The site on UPF0412 protein YaaI from Salmonella typhimurium poses a problem of mixed chemistry. Its strands and loops place small and medium hydrophobic side chains among acidic and basic ones, so a binder has to cover nonpolar surface while accommodating the charges around it. All structures and binding effects here are computed, and however reasonable they look, none has been measured.

The target sequence: NDHKILGVIAMPRNETNDLTLKIPVCRIVKRIQLTADHGDIELSGASVYFKTARSASQSLNVPSSIKEGQTTGWININSDNDNKRCVSKITFSGHTVNSSDMARLKVIGDD

The starting design, an 84-residue minibinder: NPSPRRRRVTRRVKRKLARLLRRKLRREGRVTDRDFPRAYQEAIAALEREEQVFVDESLLDQALGVYALVQREAARRARRQGGQ

Backbone model:
């Protein structure tokens, strides 16, 4: 319970690209975990974006499947070893499976 | 840190989001999962211009409830128009 919820997004039931979690106040985030709720989630990719003059994104090594109620292991955000870079948004591509509703992807960060 | 204070989501804020989102979804005419994320983000942006709140899971839950109602209304209308 000492981790921070960065946000939650709804996953469409058909494959959708670039589902965006905006982080309105840019935050230092070293790693994230993902939790699925209200259904299973299949992920085809994820990217994190930084607020810098060097404008960069990083592909995240996310699992391809998250079952309802599961939390992933920690997924590192490696931003050139400069701990002053802050995350401004994270995008996900994927969809909900095994549910009549859109599953929620909860994003948990560690700073 | 002089960041503006953000407050917890209230019932009033949830109702405001519901009104904003319902308007956007009905304006589209077709209501699909692909439309929902964009409509939700636009409604949240409009809400944030007027309210100093932490956007949390409860707002998303409210929004998904609104989406389900609009989808049911659209499906019911299509069945009656199809005569089947």
């Amino acid at each position: 319970n000492d981790h921070k919820i960065l946000g939650v997004i709804a996953m469409p039931r058909n494959e959708t690209n670039d589902l965006t979690l905006k982080i309105p106040v840019c935050r230092i985030v070293k790693r994230i975990q993902l939790t699925a709720d209200h259904g299973d989630i299949e992920l085809s990719g994820a990217s994190v974006y930084f607020k810098t003059a060097r404008s960069a994104s990083q592909s995240l090594n996310v699992p391809s499947s998250i079952k309802e109620g599961q939390t992933t292991g920690w997924i590192n955000i490696n931003s050139d070893n400069d701990n002053k870079r802050c995350v401004s948004k994270i995008t996900f591509s994927g969809h909900t499976v095994n549910s009549s509703d859109m599953a929620r992807l909860k994003v948990i960060g560690d700073d | 840190n002089p960041s503006p204070r953000r407050r917890r989501v209230t019932r009033r804020v949830k109702r405001k989001l519901a009104r904003l989102l319902r308007r956007k979804l009905r304006r589209e005419g077709r209501v699909t999962d692909r439309d929902f994320p964009r409509a939700y983000q636009e409604a949240i942006a409009a809400l944030e211009r007027e309210e100093q709140v932490f956007v949390d899971e409860s707002l998303l839950d409210q929004a998904l409830g609104v989406y389900a109602l609009v989808q049911r209304e659209a499906a019911r209308r299509a069945r009656r128009q199809g005569g089947q």

The binder engages mainly through helices 2 and 4. Helix 2 lies against target A10, L19, M102 and the loop around P12, while helix 4 reaches target V8 to A10, M102, R104 and K106.

## Trial 1: position 60

L60->M changes a helix 4 leucine that rests on target V8 and I9. The modelled interaction gets stronger, and the mutation is carried forward. Methionine keeps those partners and adds target A10 and R104, probably because its longer, flexible chain can spread across neighbouring strands. Binder P37 and Q41 also gain packing, while E57 and L64 lose some.

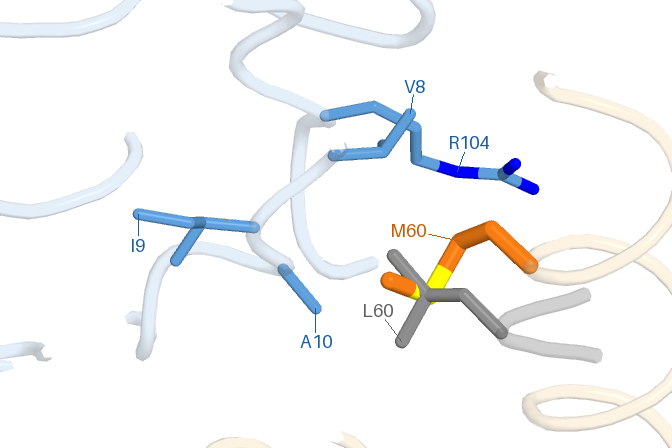
L60->M, with the old side chain in gray, the new one in orange, and target V8, I9, A10 and R104 in blue. Throughout, dashed lines are the polar contacts of just the one model drawn; a bond that most other predictions lack is treated as absent in the text.

## Trial 2: positions 48 and 60

E48->D/M60->L shortens a loop glutamate that grazes target P24 and replaces the methionine lying on target V8, I9, A10 and R104. The pair ranks far worse and is dropped. D48 has no stable partner, L60 reaches only target V8 and I9, and the binder shifts, losing the salt bridge from its D61 to target R104. That loss may contribute, though the mutations' separate effects are unclear.

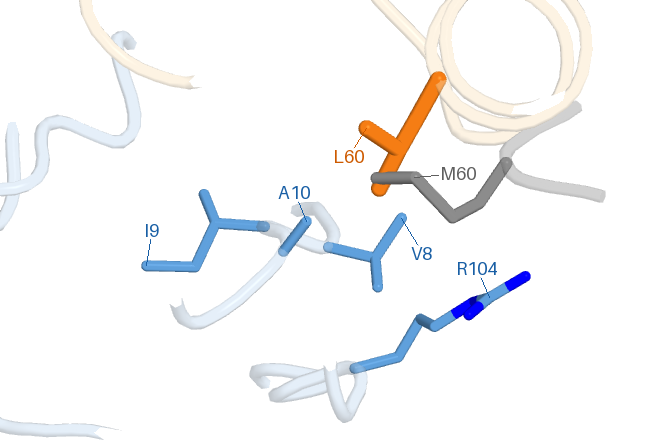
M60->L beside target V8, I9, A10 and R104.

## Trial 3: positions 33 and 37

D33->F/P37->W puts aromatic rings on helix 2. D33 touches target P12 and M102 and holds R13 through a salt bridge and a backbone hydrogen bond; P37 sits on target P12 and L19. The ranking hardly moves, and neither mutation is kept. F33 gives up target R13 but covers A10, P12, L19 and M102. W37 meets target I9, L19 and T20, hydrogen bonding to the T20 backbone. The new contacts plausibly offset the lost ones.

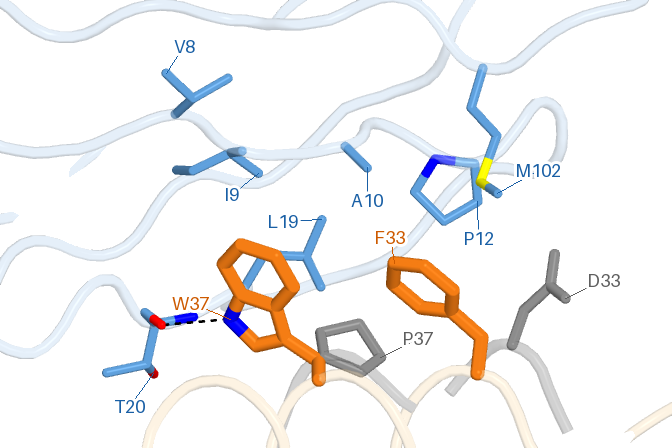
D33->F/P37->W near target A10, P12, L19, T20 and M102, with the old binder superposed on the new pose.

## Trial 4: positions 37 and 55

P37->F/V55->I replaces the proline on target P12 and L19, along with a loop valine on target G7. This is strongly disfavored by the calculation and is discarded. F37 contacts target A10, M11, P12, L19, L21 and M102, while I55 just brushes target P24. The binder moves, its D33 leaving target P12 and its F36 leaving target A10 and M102. The ring may be displacing its neighbours, although I55 could share responsibility.

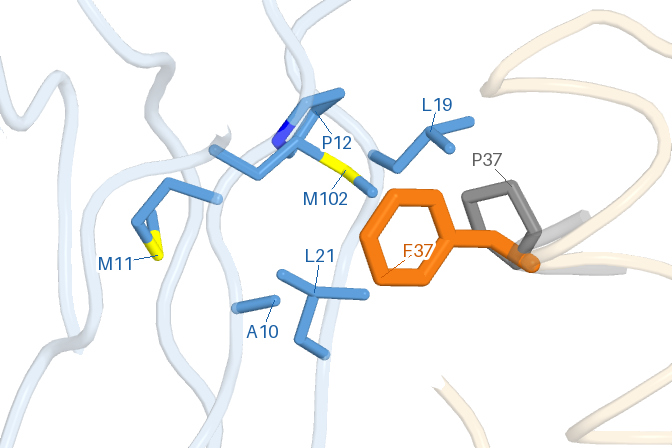
P37->F among target A10, M11, P12, L19, L21 and M102, with the old binder overlaid on the new pose.

## Trial 5: position 60

M60->R introduces a positive charge where methionine covers target V8, I9, A10 and R104. The mutation is predicted to be severely damaging, so methionine stays. The binder can no longer be placed reliably, which leaves its contacts unknown. A likely difficulty is burying a charge against nonpolar residues, close to the equally positive target R104.

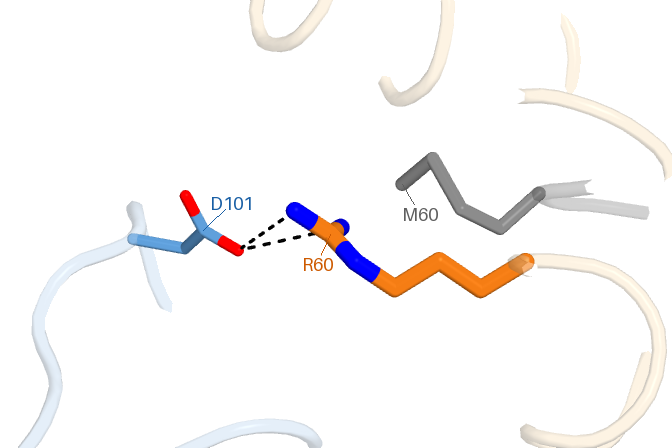
M60->R with target D101, the old binder superposed on the new pose.

## Trial 6: position 52

Q52->W enlarges a helix 3 glutamine that has no persistent contact with the target. The design ranks about level with the best design so far and is not adopted. Tryptophan finds no partner either, suggesting that its extra surface goes unused.

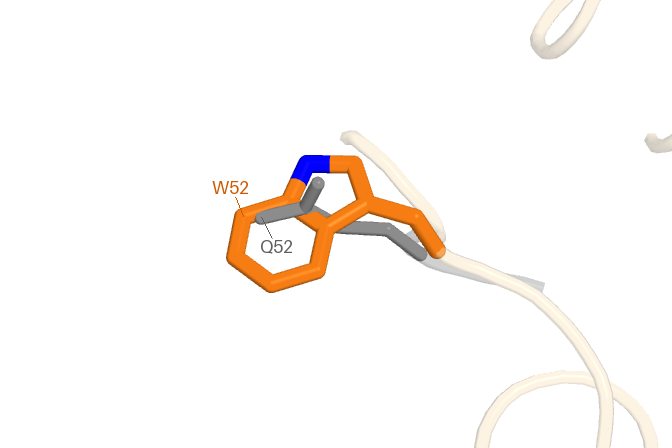
Q52->W, with no target residue near enough to show.

## Trial 7: positions 64 and 67

L64->I/Y67->F alters helix 4 residues that lean on target R104 and M102, respectively. The variant is predicted to bind more weakly and is set aside. Both new side chains keep the same partners, so the local contacts offer no explanation. Farther away, binder P37 exchanges target P12 and L19 for I9, hinting that the cost may be indirect.

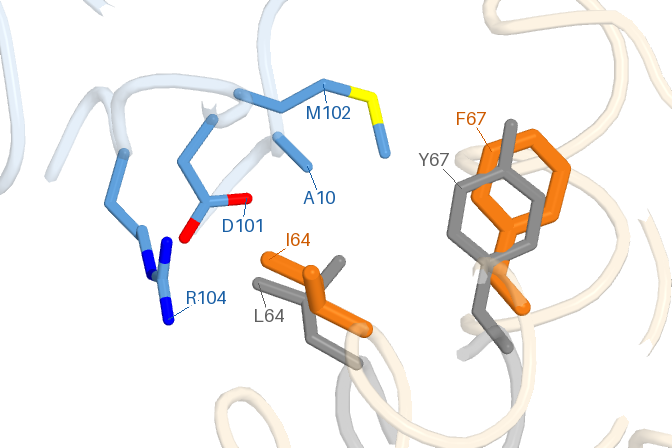
L64->I/Y67->F beside target A10, D101, M102 and R104.

## Trial 8: position 55

V55->F places a ring where the loop valine touches target G7. It is predicted to be tolerated, with no clear gain, and valine remains. F55 lies against target I5 and V8, but binder M60 loses target I9 and binder L64 loses target R104. Packing seems to be redistributed more than increased.

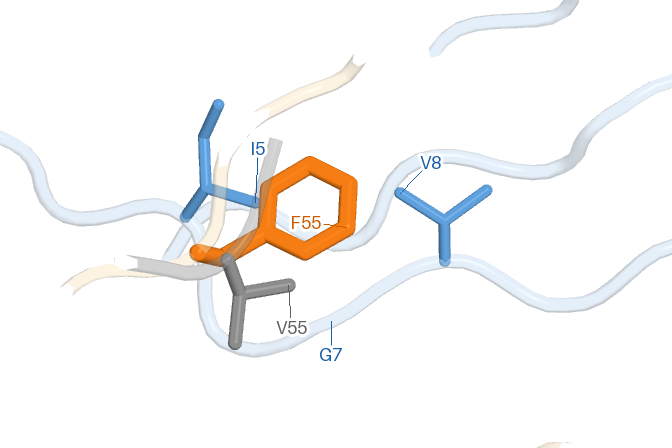
V55->F next to target I5, G7 and V8.

## Trial 9: positions 55 and 57

V55->Y/E57->A changes the valine on target G7 and a helix 4 glutamate that touches target K106 but lies near the acidic target D37. The modelled interaction is essentially unchanged, and the pair is not retained. Y55 covers target I5 and G7, while A57 makes no lasting contact. Relief of charge repulsion might balance the loss of target K106, though the tyrosine complicates that reading.

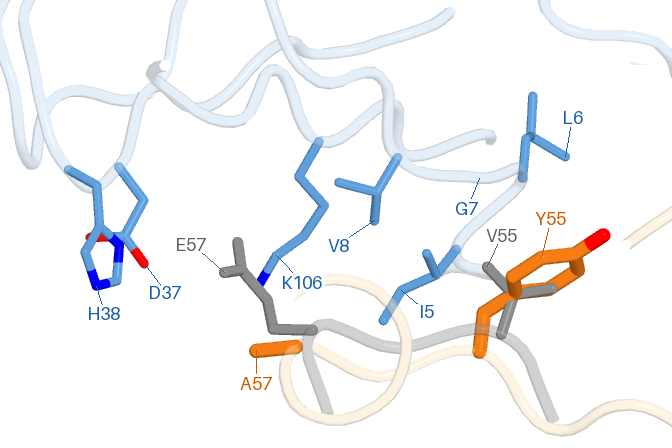
V55->Y/E57->A with target residues including I5, G7, D37 and K106.

## Trial 10: positions 41 and 55

Q41->L/V55->S replaces a helix 2 glutamine, which hydrogen bonds to the target V8 backbone and touches target L21, together with the valine on target G7. The calculation heavily disfavors the pair, and it is dropped. No dependable arrangement of the complex emerges. Leucine's side chain cannot hydrogen bond and serine offers little nonpolar surface, so either change could be responsible.

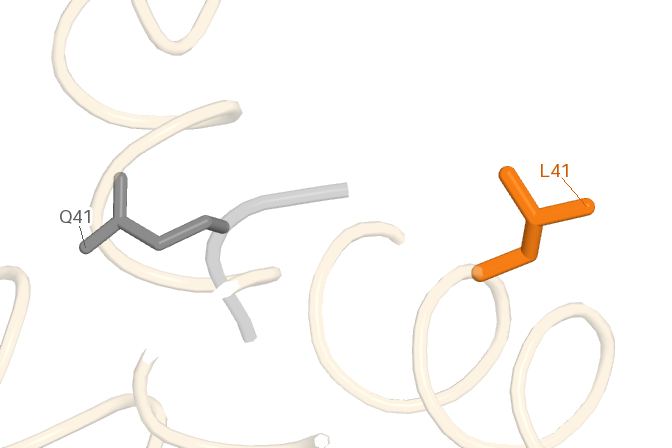
Q41->L, with the old binder overlaid on the new pose and no target residue close enough to draw.

## Trial 11: positions 57 and 61

E57->D/D61->Y shortens the glutamate beside target K106 and D37 and replaces the aspartate that forms a salt bridge with target R104. Predicted binding is much weaker, so the best design so far stands. D57 makes a salt bridge with target K106, but Y61 only skims target R104. Since position 57 accepts alanine in trial 9, the missing charge at 61 is the likelier cause, though it is not tested alone.

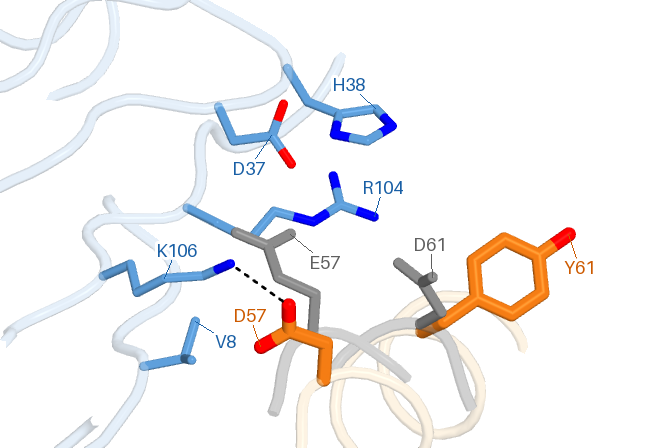
E57->D/D61->Y facing target V8, D37, H38, R104 and K106.

## Trial 12: position 64

L64->Y substitutes an aromatic side chain for the leucine against target R104. It ranks worse, and leucine is retained. Y64 settles on target M102 instead, and binder M60 loses target I9. Taken with trial 7, this suggests that leucine's particular shape suits the space beside the arginine.

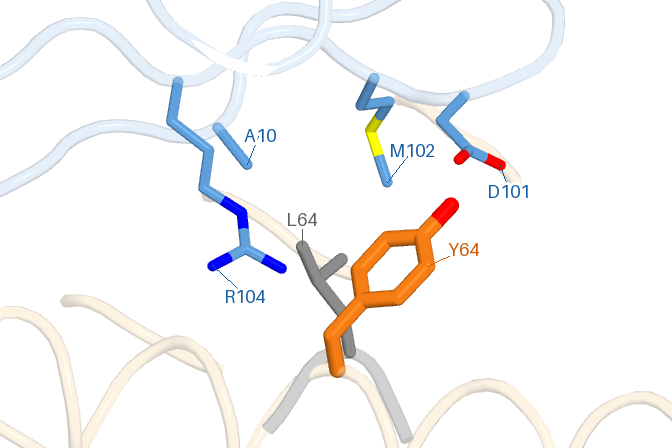
L64->Y near target A10, D101, M102 and R104.

## Trial 13: positions 37 and 48

P37->L/E48->K replaces the proline on target P12 and L19 and reverses the charge of the loop residue at the edge of target P24. The combination is predicted to be advantageous and becomes the best design so far. L37 keeps proline's partners and adds target A10 and M102, whereas K48 has no regular contact. Leucine plausibly fills this nonpolar patch better and suits a helix, but a longer-range effect of the lysine cannot be excluded.

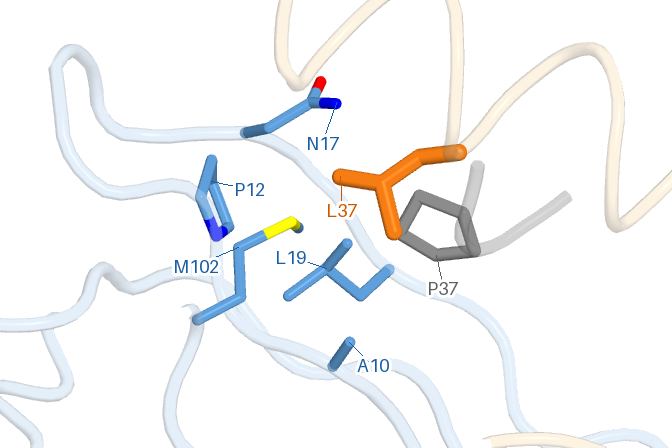
P37->L among target A10, P12, N17, L19 and M102.

## Trial 14: position 34

R34->I replaces a helix 2 arginine that forms a salt bridge with target E15 and a hydrogen bond with target N17. The calculation shows no real preference, and the mutation is not kept. I34 rests on target P12 and T16. Nonpolar contact apparently substitutes for the polar links, perhaps because water competes for them on this loop.

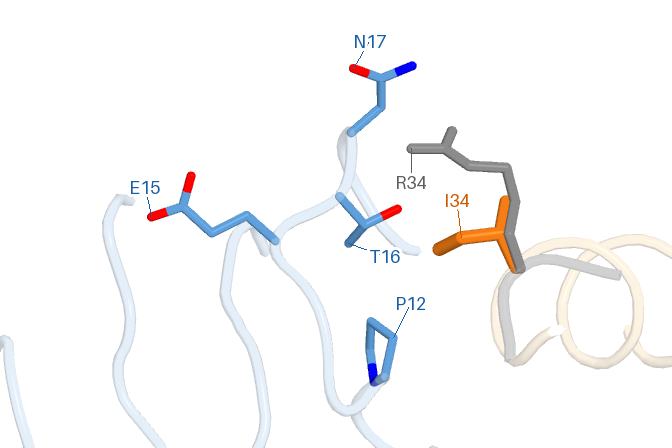
R34->I alongside target P12, E15, T16 and N17.

## Trial 15: positions 34 and 60

R34->L/M60->L changes the same arginine, paired with target E15 and N17, and the methionine, which now touches target I9 and A10. The design is predicted to bind slightly more tightly, and both mutations are kept. L34 lies on target P12 and E15, and L60 covers target V8, I9 and A10. Leucine at 60 thus reaches farther than in trial 2, so the preference there may depend on the surrounding binder. The small gain cannot be assigned to either mutation.

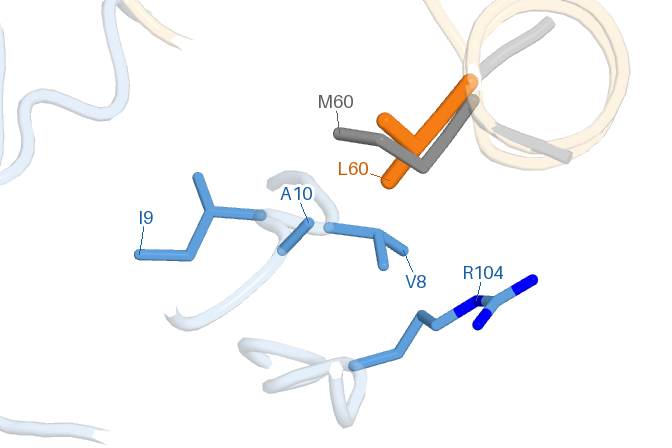
M60->L against target V8, I9, A10 and R104.

## What the target wants

The best design overall comes from trial 15: NPSPRRRRVTRRVKRKLARLLRRKLRREGRVTDLDFLRAYQEAIAALKREEQVFVDESLLDQALGVYALVQREAARRARRQGGQ

It differs from the start by R34->L/P37->L/E48->K, ranks far better, and has a confidently predicted interface.

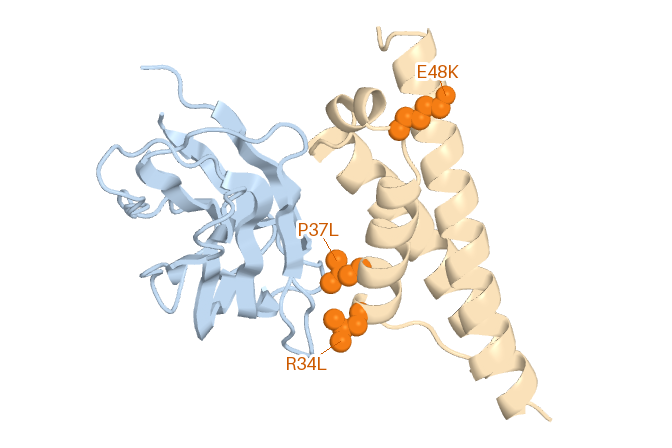
The final complex, with the target in pale blue, the binder in pale orange and the side chains that differ from the start as orange spheres.

The predictions favor an aliphatic centre: leucine at binder position 37 over target A10, P12 and M102, leucine or methionine at 60, depending on context, along target V8 to A10, and leucine at 64 against target R104. Binder F36 and Y67 add aromatic packing on target M102.

Around that centre, the favored designs match binder acids to target bases: D33 to R13, E57 to K106 and D61 to R104. Binder D61 appears the most important to preserve, since the other two can be replaced in combination with further mutations. Binder position 34 accepts arginine or a branched hydrophobic residue, and aromatic rings at 52 or 55 bring no predicted benefit.

The calculations argue against arginine at binder position 60 and tyrosine at 64. On the less certain evidence of paired mutations, they also discourage removing D61, losing Q41 and V55 together, and adding local packing that pulls neighbouring side chains off the target.